# Mutating a minibinder against a RelE/ParE family toxin

Target, a type II toxin-antitoxin system RelE/ParE family toxin from Sphingomonadaceae: MTEIIVSRQADDDFERIWLSVALDNDDAADRLLRAINTKIERLRIFPEIGRARDDLKPEARGLVHGSYLILYEYDAAADSVTIIAVVEGMRDLDRLF

Starting binder, 63 residues: MRFLLIFKSGSRLTLELPDVPGKQITTLDAIFAFNDAAKRFPVYDDNGEEVDRHELIKVIPLD

Predicted starting complex, target first:
Amino acid sequence: MTEIIVSRQADDDFERIWLSVALDNDDAADRLLRAINTKIERLRIFPEIGRARDDLKPEARGLVHGSYLILYEYDAAADSVTIIAVVEGMRDLDRLF
Amino acid sequence: MRFLLIFKSGSRLTLELPDVPGKQITTLDAIFAFNDAAKRFPVYDDNGEEVDRHELIKVIPLD
């Protein structure tokens, strides 16, 4: 079963997104982050389902949830997925590069 | 692993999640654990004051 590794950046992204949505509705923030987490957990079975995003980072892949992009890498030799970032829109991409 | 939760009121809550060898404990785990508890029970900050789960504004890993 594929291992999921959450990068420091991705962990910071989870907190930021939850807190920004919770300003309006914390139940909605909870539902959003649980849905994103569910999509991430599917990578344990289907690590390569994300669309190639070499445009953002070499060998990166992306899953989309609403307006959010879950950016990750899959290391087939180690059978591990590293969650690189979770971003919303072009402005958030500037923090990655 | 320990996390500091900071609330709009100024309340501070230190949350400890059990370490599991080989398992990464993340800020998301802390947020979920806090919200799950706070939906079911009153939760009290480090000074014994009841927190309002709707006022959480920061989660800082301490370890």
């Amino acid at each position: 079963m594929t291992e999921i590794i959450v990068s420091r950046q991705a962990d910071d992204d989870f907190e930021r997104i939850w807190l920004s949505v919770a300003l309006d509705n914390d139940d909605a923030a909870d539902r959003l982050l649980r849905a994103i987490n569910t999509k991430i957990e599917r990578l344990r079975i289907f690590p390569e389902i994300g669309r190639a995003r070499d445009d953002l980072k070499p060998e990166a892949r992306g899953l989309v949830h609403g307006s959010y992009l879950i950016l990750y890498e899959y290391d087939a030799a180690a059978d591990s997925v590293t969650i690189i970032a979770v971003v919303e829109g072009m402005r958030d991409l500037d923090r990655l590069f | 692993m320990r996390f500091l939760l900071i609330f709009k009121s100024g309340s501070r809550l230190t949350l400890e999640l059990p370490d599991v060898p080989g398992k990464q404990i993340t800020t998301l785990d802390a947020i979920f654990a806090f919200n799950d508890a706070a939906k079911r029970f009153p939760v009290y900050d480090d000074n014994g004051e009841e927190v309002d789960r709707h006022e959480l504004i920061k989660v800082i890993p301490l370890d």

The target site is mostly helical. It includes hydrophobic F14, W18 and L33, acidic D11, E15, D26, D27 and D30, and basic R34, with a strand at I4 to V6 alongside. The binder meets it with its first helix, nearby loops and its third strand.

All structures and outcomes here are computed predictions, not measurements. Each mutant is made from the best design so far, the incumbent, and compared with it. Mutations carry forward only when a mutant becomes the incumbent.

## The first helix and the loop before it

K23R ranks about the same as the starting design. Neither lysine nor arginine at this binder loop position holds a steady target contact, and the charge is unchanged. Binder K39 adds a salt bridge to target D27, with no evident benefit.

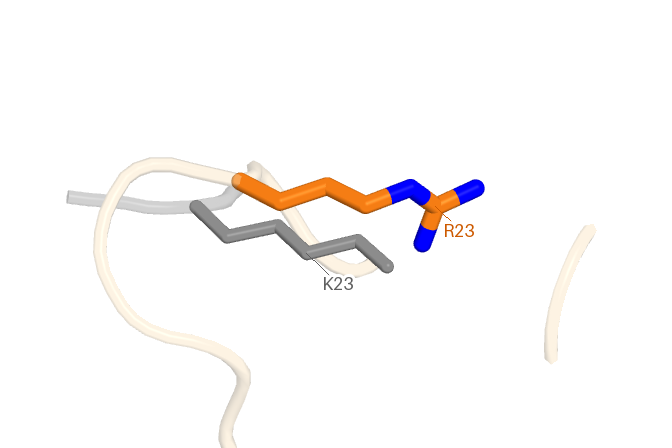
K23R, with no target residue near enough to draw; close-ups show old side chains in gray, new ones in orange and target residues in blue. Dashes in these pictures mark polar contacts in a single prediction; the text follows the consensus of the predictions, so the two can differ.

F32L is a predicted loss. In the binder's first helix, F32 rests against target L33 and R34, and the leucine mutant has no reliable pose. In this sequence, the smaller side chain may leave too little contact to settle the helix.

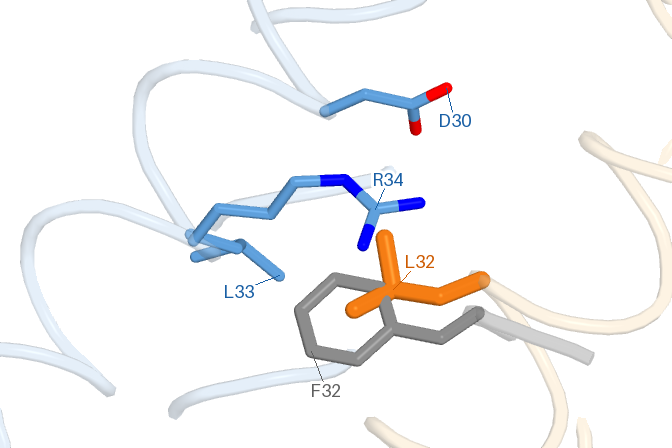
F32L beside target D30, L33 and R34.

F32E ranks far worse, and its placement is also uncertain. Glutamate could in principle pair with target R34, but it puts a charge against hydrophobic L33 and near acidic D30, which is probably costly.

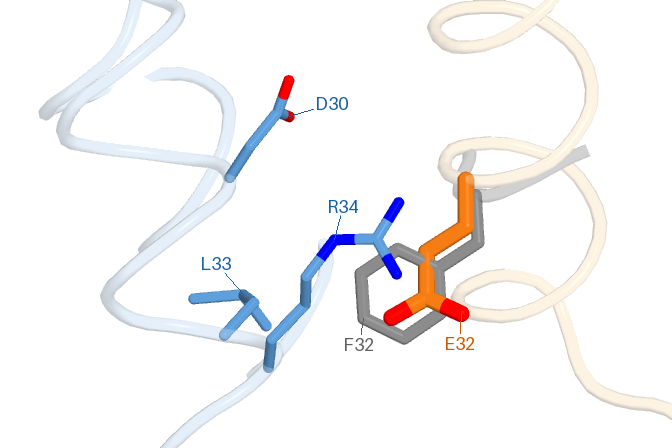
F32E with target D30, L33 and R34.

Q24N with D36E leaves the ranking essentially unchanged. The shorter amide in the binder's loop keeps the hydrogen bond to the backbone of target V6 and also touches I5. In the helix, E36 retains the salt bridge to target R34 but approaches the like charge of D30. The loop gains contacts while binder T27 and L28 lose some, so the effects may cancel.

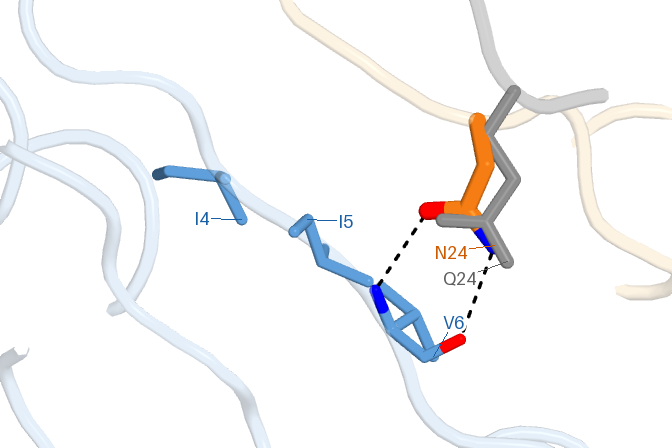
Q24N along target I4, I5 and V6.

T27E with L28F is expected to be a much weaker binder. At the start of the binder's helix, T27 hydrogen-bonds to target D11 through both side chain and backbone and lies against E15, while L28 nestles against target F14, L33 and N37. The mutant cannot be placed with confidence. An acid among acids and a ring too bulky for the leucine's space are both plausible causes.

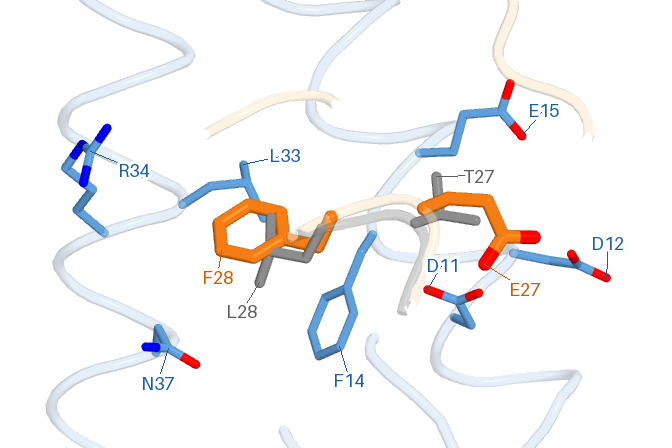
T27E and L28F laid onto the earlier design's pose, with target residues including D11, F14, E15, L33 and N37.

## Around target W18 and the aspartates

N35D with H54K ranks worse. Binder N35, in the helix, only grazes target W18 and D30, while H54, in a later loop, lies against target D26 and hydrogen-bonds to it. No dependable pose emerges. The new aspartate may be repelled by the target's acids, or lysine may fail to reproduce the histidine's fit.

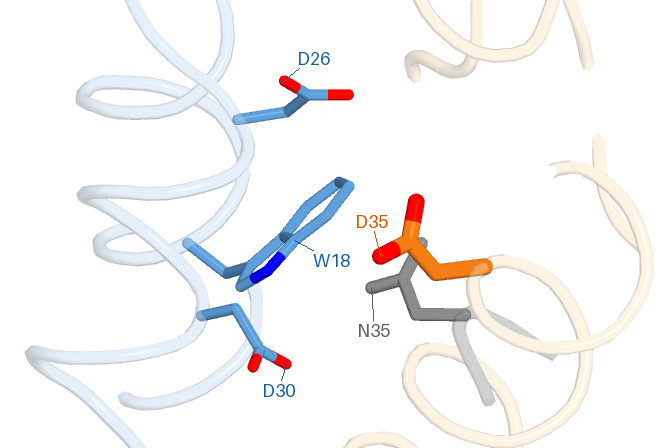
N35D near target W18, D26 and D30.

D19E brings no appreciable change. Neither acid at this binder loop position engages the target steadily. Binder L28 loses its contact with target N37, apparently at little cost.

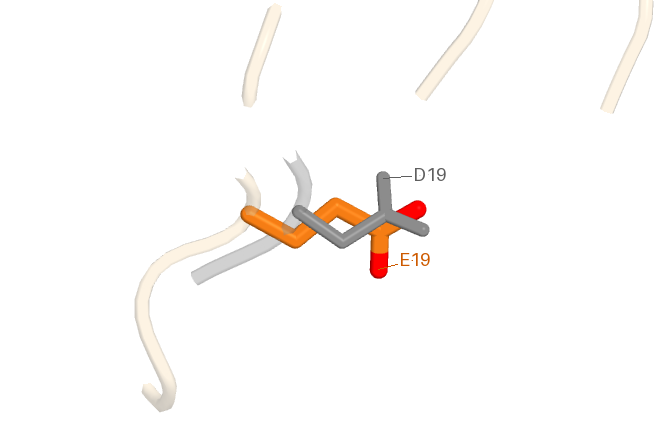
D19E, with no target residue close enough to show.

L28A with R53M is a predicted loss. Alanine removes most of the side chain that meets target F14, L33 and N37, and methionine removes the charge that pairs this binder loop with target D26 and D27. The pose is unresolved, and either mutation could be responsible.

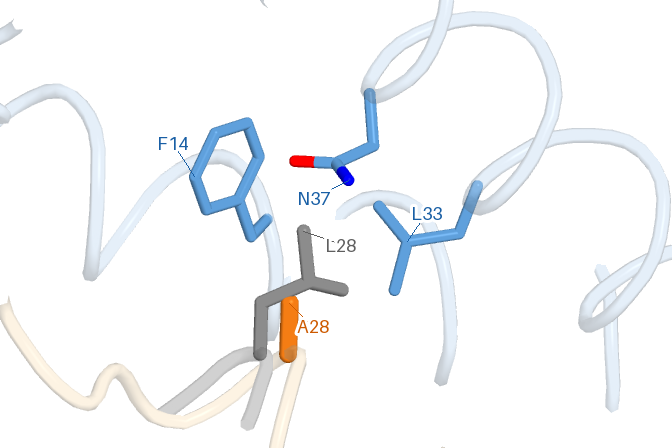
L28A facing target F14, L33 and N37.

D29N ranks level with the incumbent. The position is in the binder's first helix but has no lasting target contact before or after, which may be why removing its charge matters little.

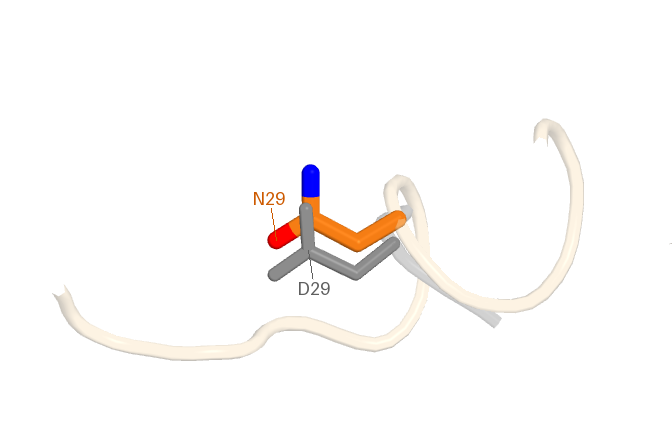
D29N, with no target residue within drawing range.

I31A with R53E ranks far worse. Binder I31 normally leans from the helix onto target W18, and R53 pairs with target D26 and D27. The mutant has no trustworthy pose. Lost hydrophobic contact and a reversed charge beside the aspartates could each contribute.

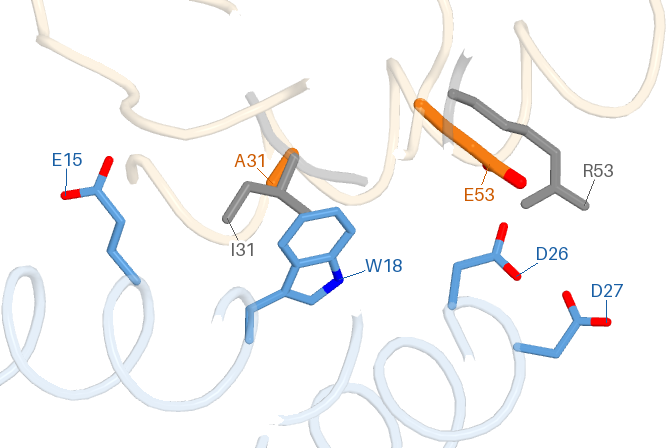
I31A and R53E with target E15, W18, D26 and D27.

I57Y makes no real difference to the ranking. Isoleucine and tyrosine alike only brush target L19 from the binder's third strand, so the ring seems to find little extra surface to cover.

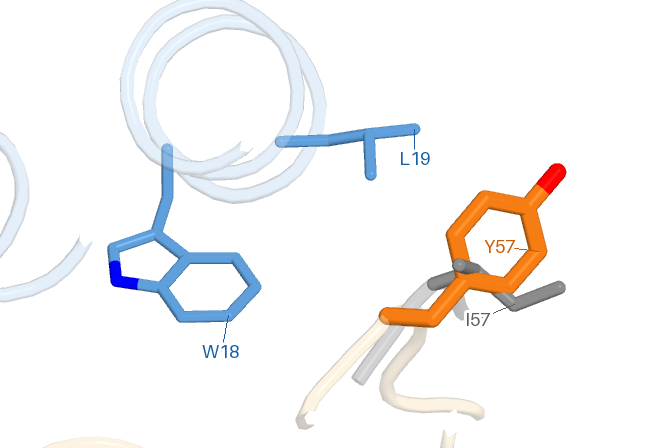
I57Y near target W18 and L19.

D29N with N35R is a large predicted gain and becomes the incumbent. Binder N29 still has no steady target contact. Where N35 scarcely reached the target, R35 lies against W18 and forms salt bridges with D26, D27 and D30. Arginine suits this spot, with a long stem for the tryptophan ring and a positive tip for the acids.

Binder K39 also reaches target D27, I31 touches E15, and L28 trades its N37 contact for a backbone hydrogen bond to D11. Binder R53 gives up its salt bridges, so these appear dispensable once R35 is present. Since D29N alone changed little, N35R is the likely source of the gain.

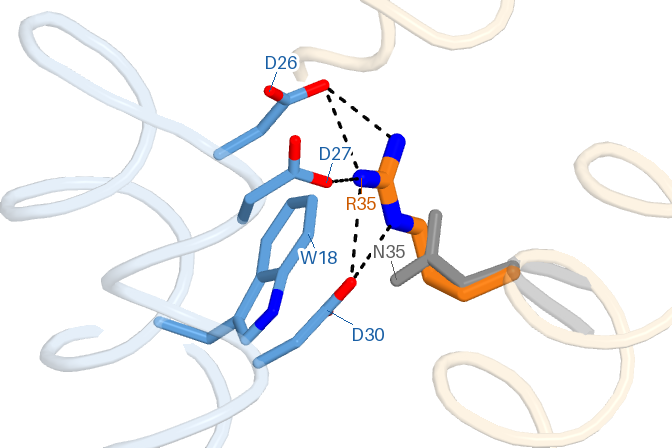
N35R with target W18, D26, D27 and D30.

## The hydrophobic face of the first helix

L28F with I31M ranks far below the new incumbent. Binder F28 keeps the leucine's contacts with target D11, F14 and L33 and adds N37. M31 stays on target W18 but loses E15, as does binder T27. These modest shifts do not explain so large a drop, though the new side chains may fit the surface less closely.

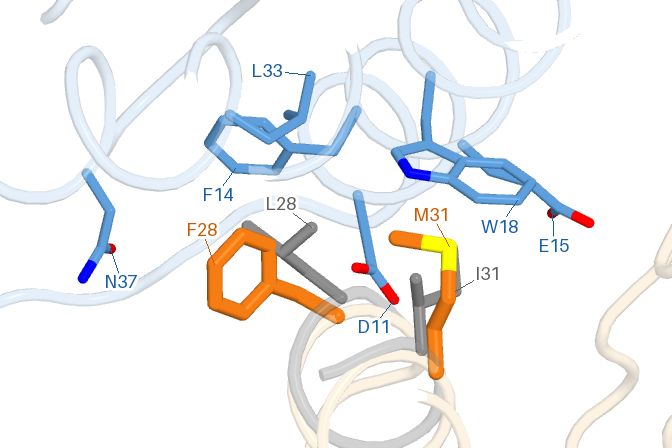
L28F and I31M with target D11, F14, E15, W18, L33 and N37.

T27Y with F32E is expected to bind much more weakly. Tyrosine replaces the binder's small hydrogen-bonding partner for target D11, and glutamate replaces the ring against target L33 and R34. The model finds no convincing pose. F32E alone was already a large predicted loss in the starting design, so the tyrosine's share is unknown.

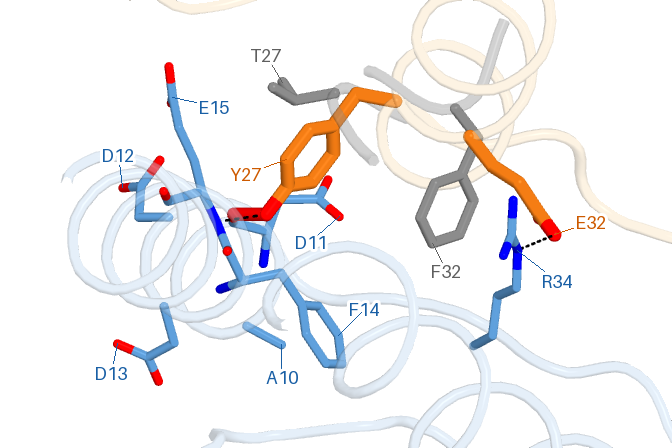
T27Y and F32E with target residues including D11, F14, E15 and R34.

F32L, now in the design carrying N29 and R35, ranks better and becomes the incumbent. Leucine keeps the phenylalanine's contacts with target L33 and R34 and adds D30. Binder I31 shifts from target E15 to L33, L28 regains N37 while losing its hydrogen bond to D11, and K58 forms a salt bridge with E15.

The same mutation ranked worse in the starting design. One reading is that R35 now anchors the helix, letting a smaller side chain settle closer to the target. The value of a mutation can depend on its neighbours.

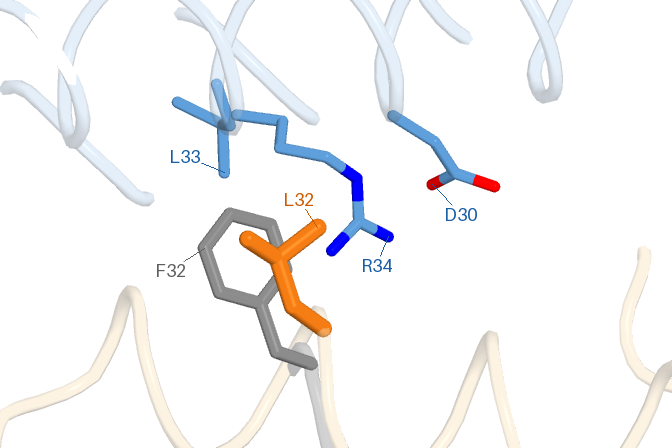
F32L against target D30, L33 and R34.

## The third strand and the flanking loops

I31R with V59R is a large predicted loss. Binder I31 sits against target W18 and L33, and V59, in the third strand, hydrogen-bonds to target E15 through its backbone. The mutant's pose is uncertain. Although the site is rich in acids, a charge at position 31 would lie against hydrophobic residues, and arginine at 59 may disturb the strand.

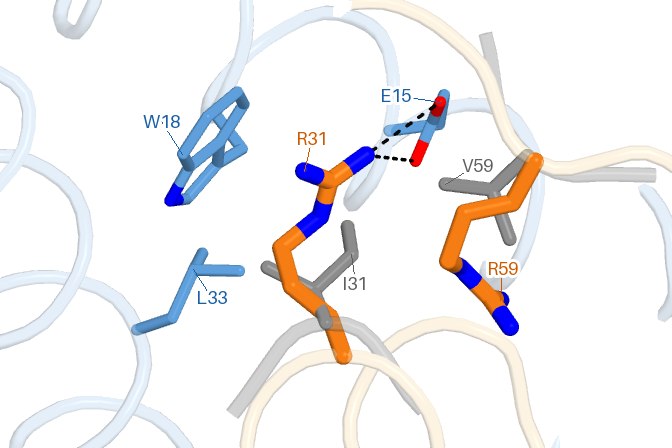
I31R and V59R with target E15, W18 and L33.

L28F with V59L also ranks far worse. Binder L59 preserves the backbone bond to target E15, and F28 keeps the leucine's partners while adding a backbone bond to D11. However, binder I31 moves from target L33 to E15, and L32 loses D30, suggesting that the ring displaces the helix. Every mutant containing L28F ranks far worse, which casts suspicion on it, but it is never tested alone.

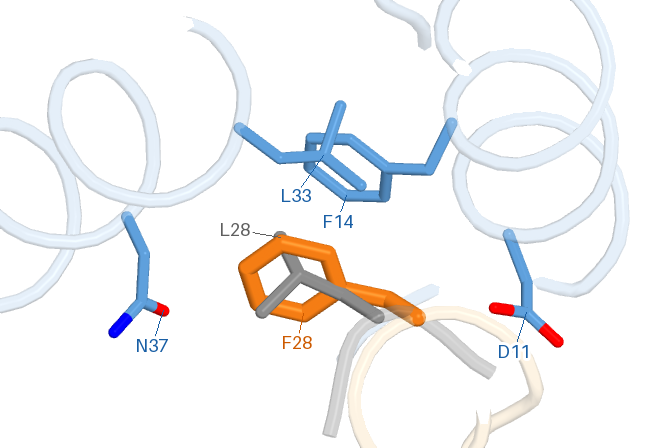
L28F with target D11, F14, L33 and N37.

K23R with L56I is expected to be a stronger binder and becomes the incumbent. In the incumbent it replaces, binder K23 only skims target E41 and R44. R23 forms a salt bridge with E41 and rests against R44 despite their like charges. In the later binder loop, I56 keeps the leucine's contact with target W18. The salt bridge is an attractive explanation, but K23R alone changed little in the starting design, and a better fit of isoleucine could also contribute.

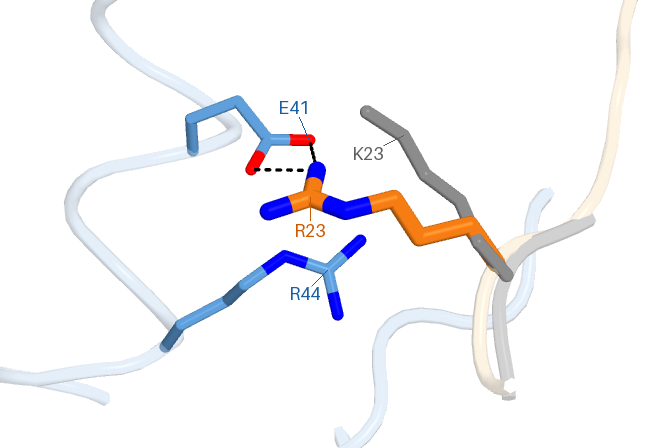
K23R beside target E41 and R44.

## What the target wants

This last incumbent is the best design overall. It carries K23R, D29N, F32L, N35R and L56I, ranks far better than the start, and has a confidently predicted interface.

Final binder: MRFLLIFKSGSRLTLELPDVPGRQITTLNAILAFRDAAKRFPVYDDNGEEVDRHEIIKVIPLD

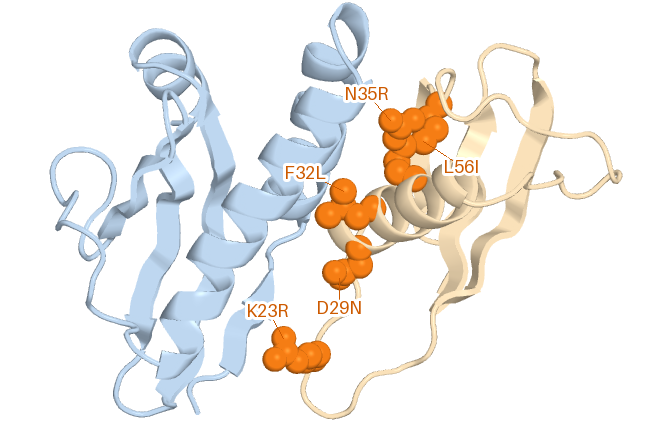
The final complex, with the target in pale blue, the binder in pale orange and side chains that differ from the start as orange spheres.

The predictions favor a binder helix with aliphatic side chains on the target's F14, W18 and L33 surface: L28, I31 and, once R35 is present, L32. Arginine at binder position 35 has the strongest support, lying on target W18 while pairing with D26, D27 and D30. Binder K39 and H54 also engage that acidic patch, and D36 pairs with target R34.

Around this core, the favored design keeps small, polar T27 at target D11, and an amide at position 24 for the backbone of target V6. Binder K58 and the backbone of V59 meet target E15. R23 at target E41 and I56 on target W18 are favored as a pair. Binder positions 19, 29 and 57 tolerate the substitutions tried alone.

The predictions argue against glutamate at binder position 32. With less certainty, because the mutations came in pairs, they also disfavor acids facing the target's acids at 27, 35 or 53, a ring or alanine at 28, and replacing I31 with alanine, methionine or arginine.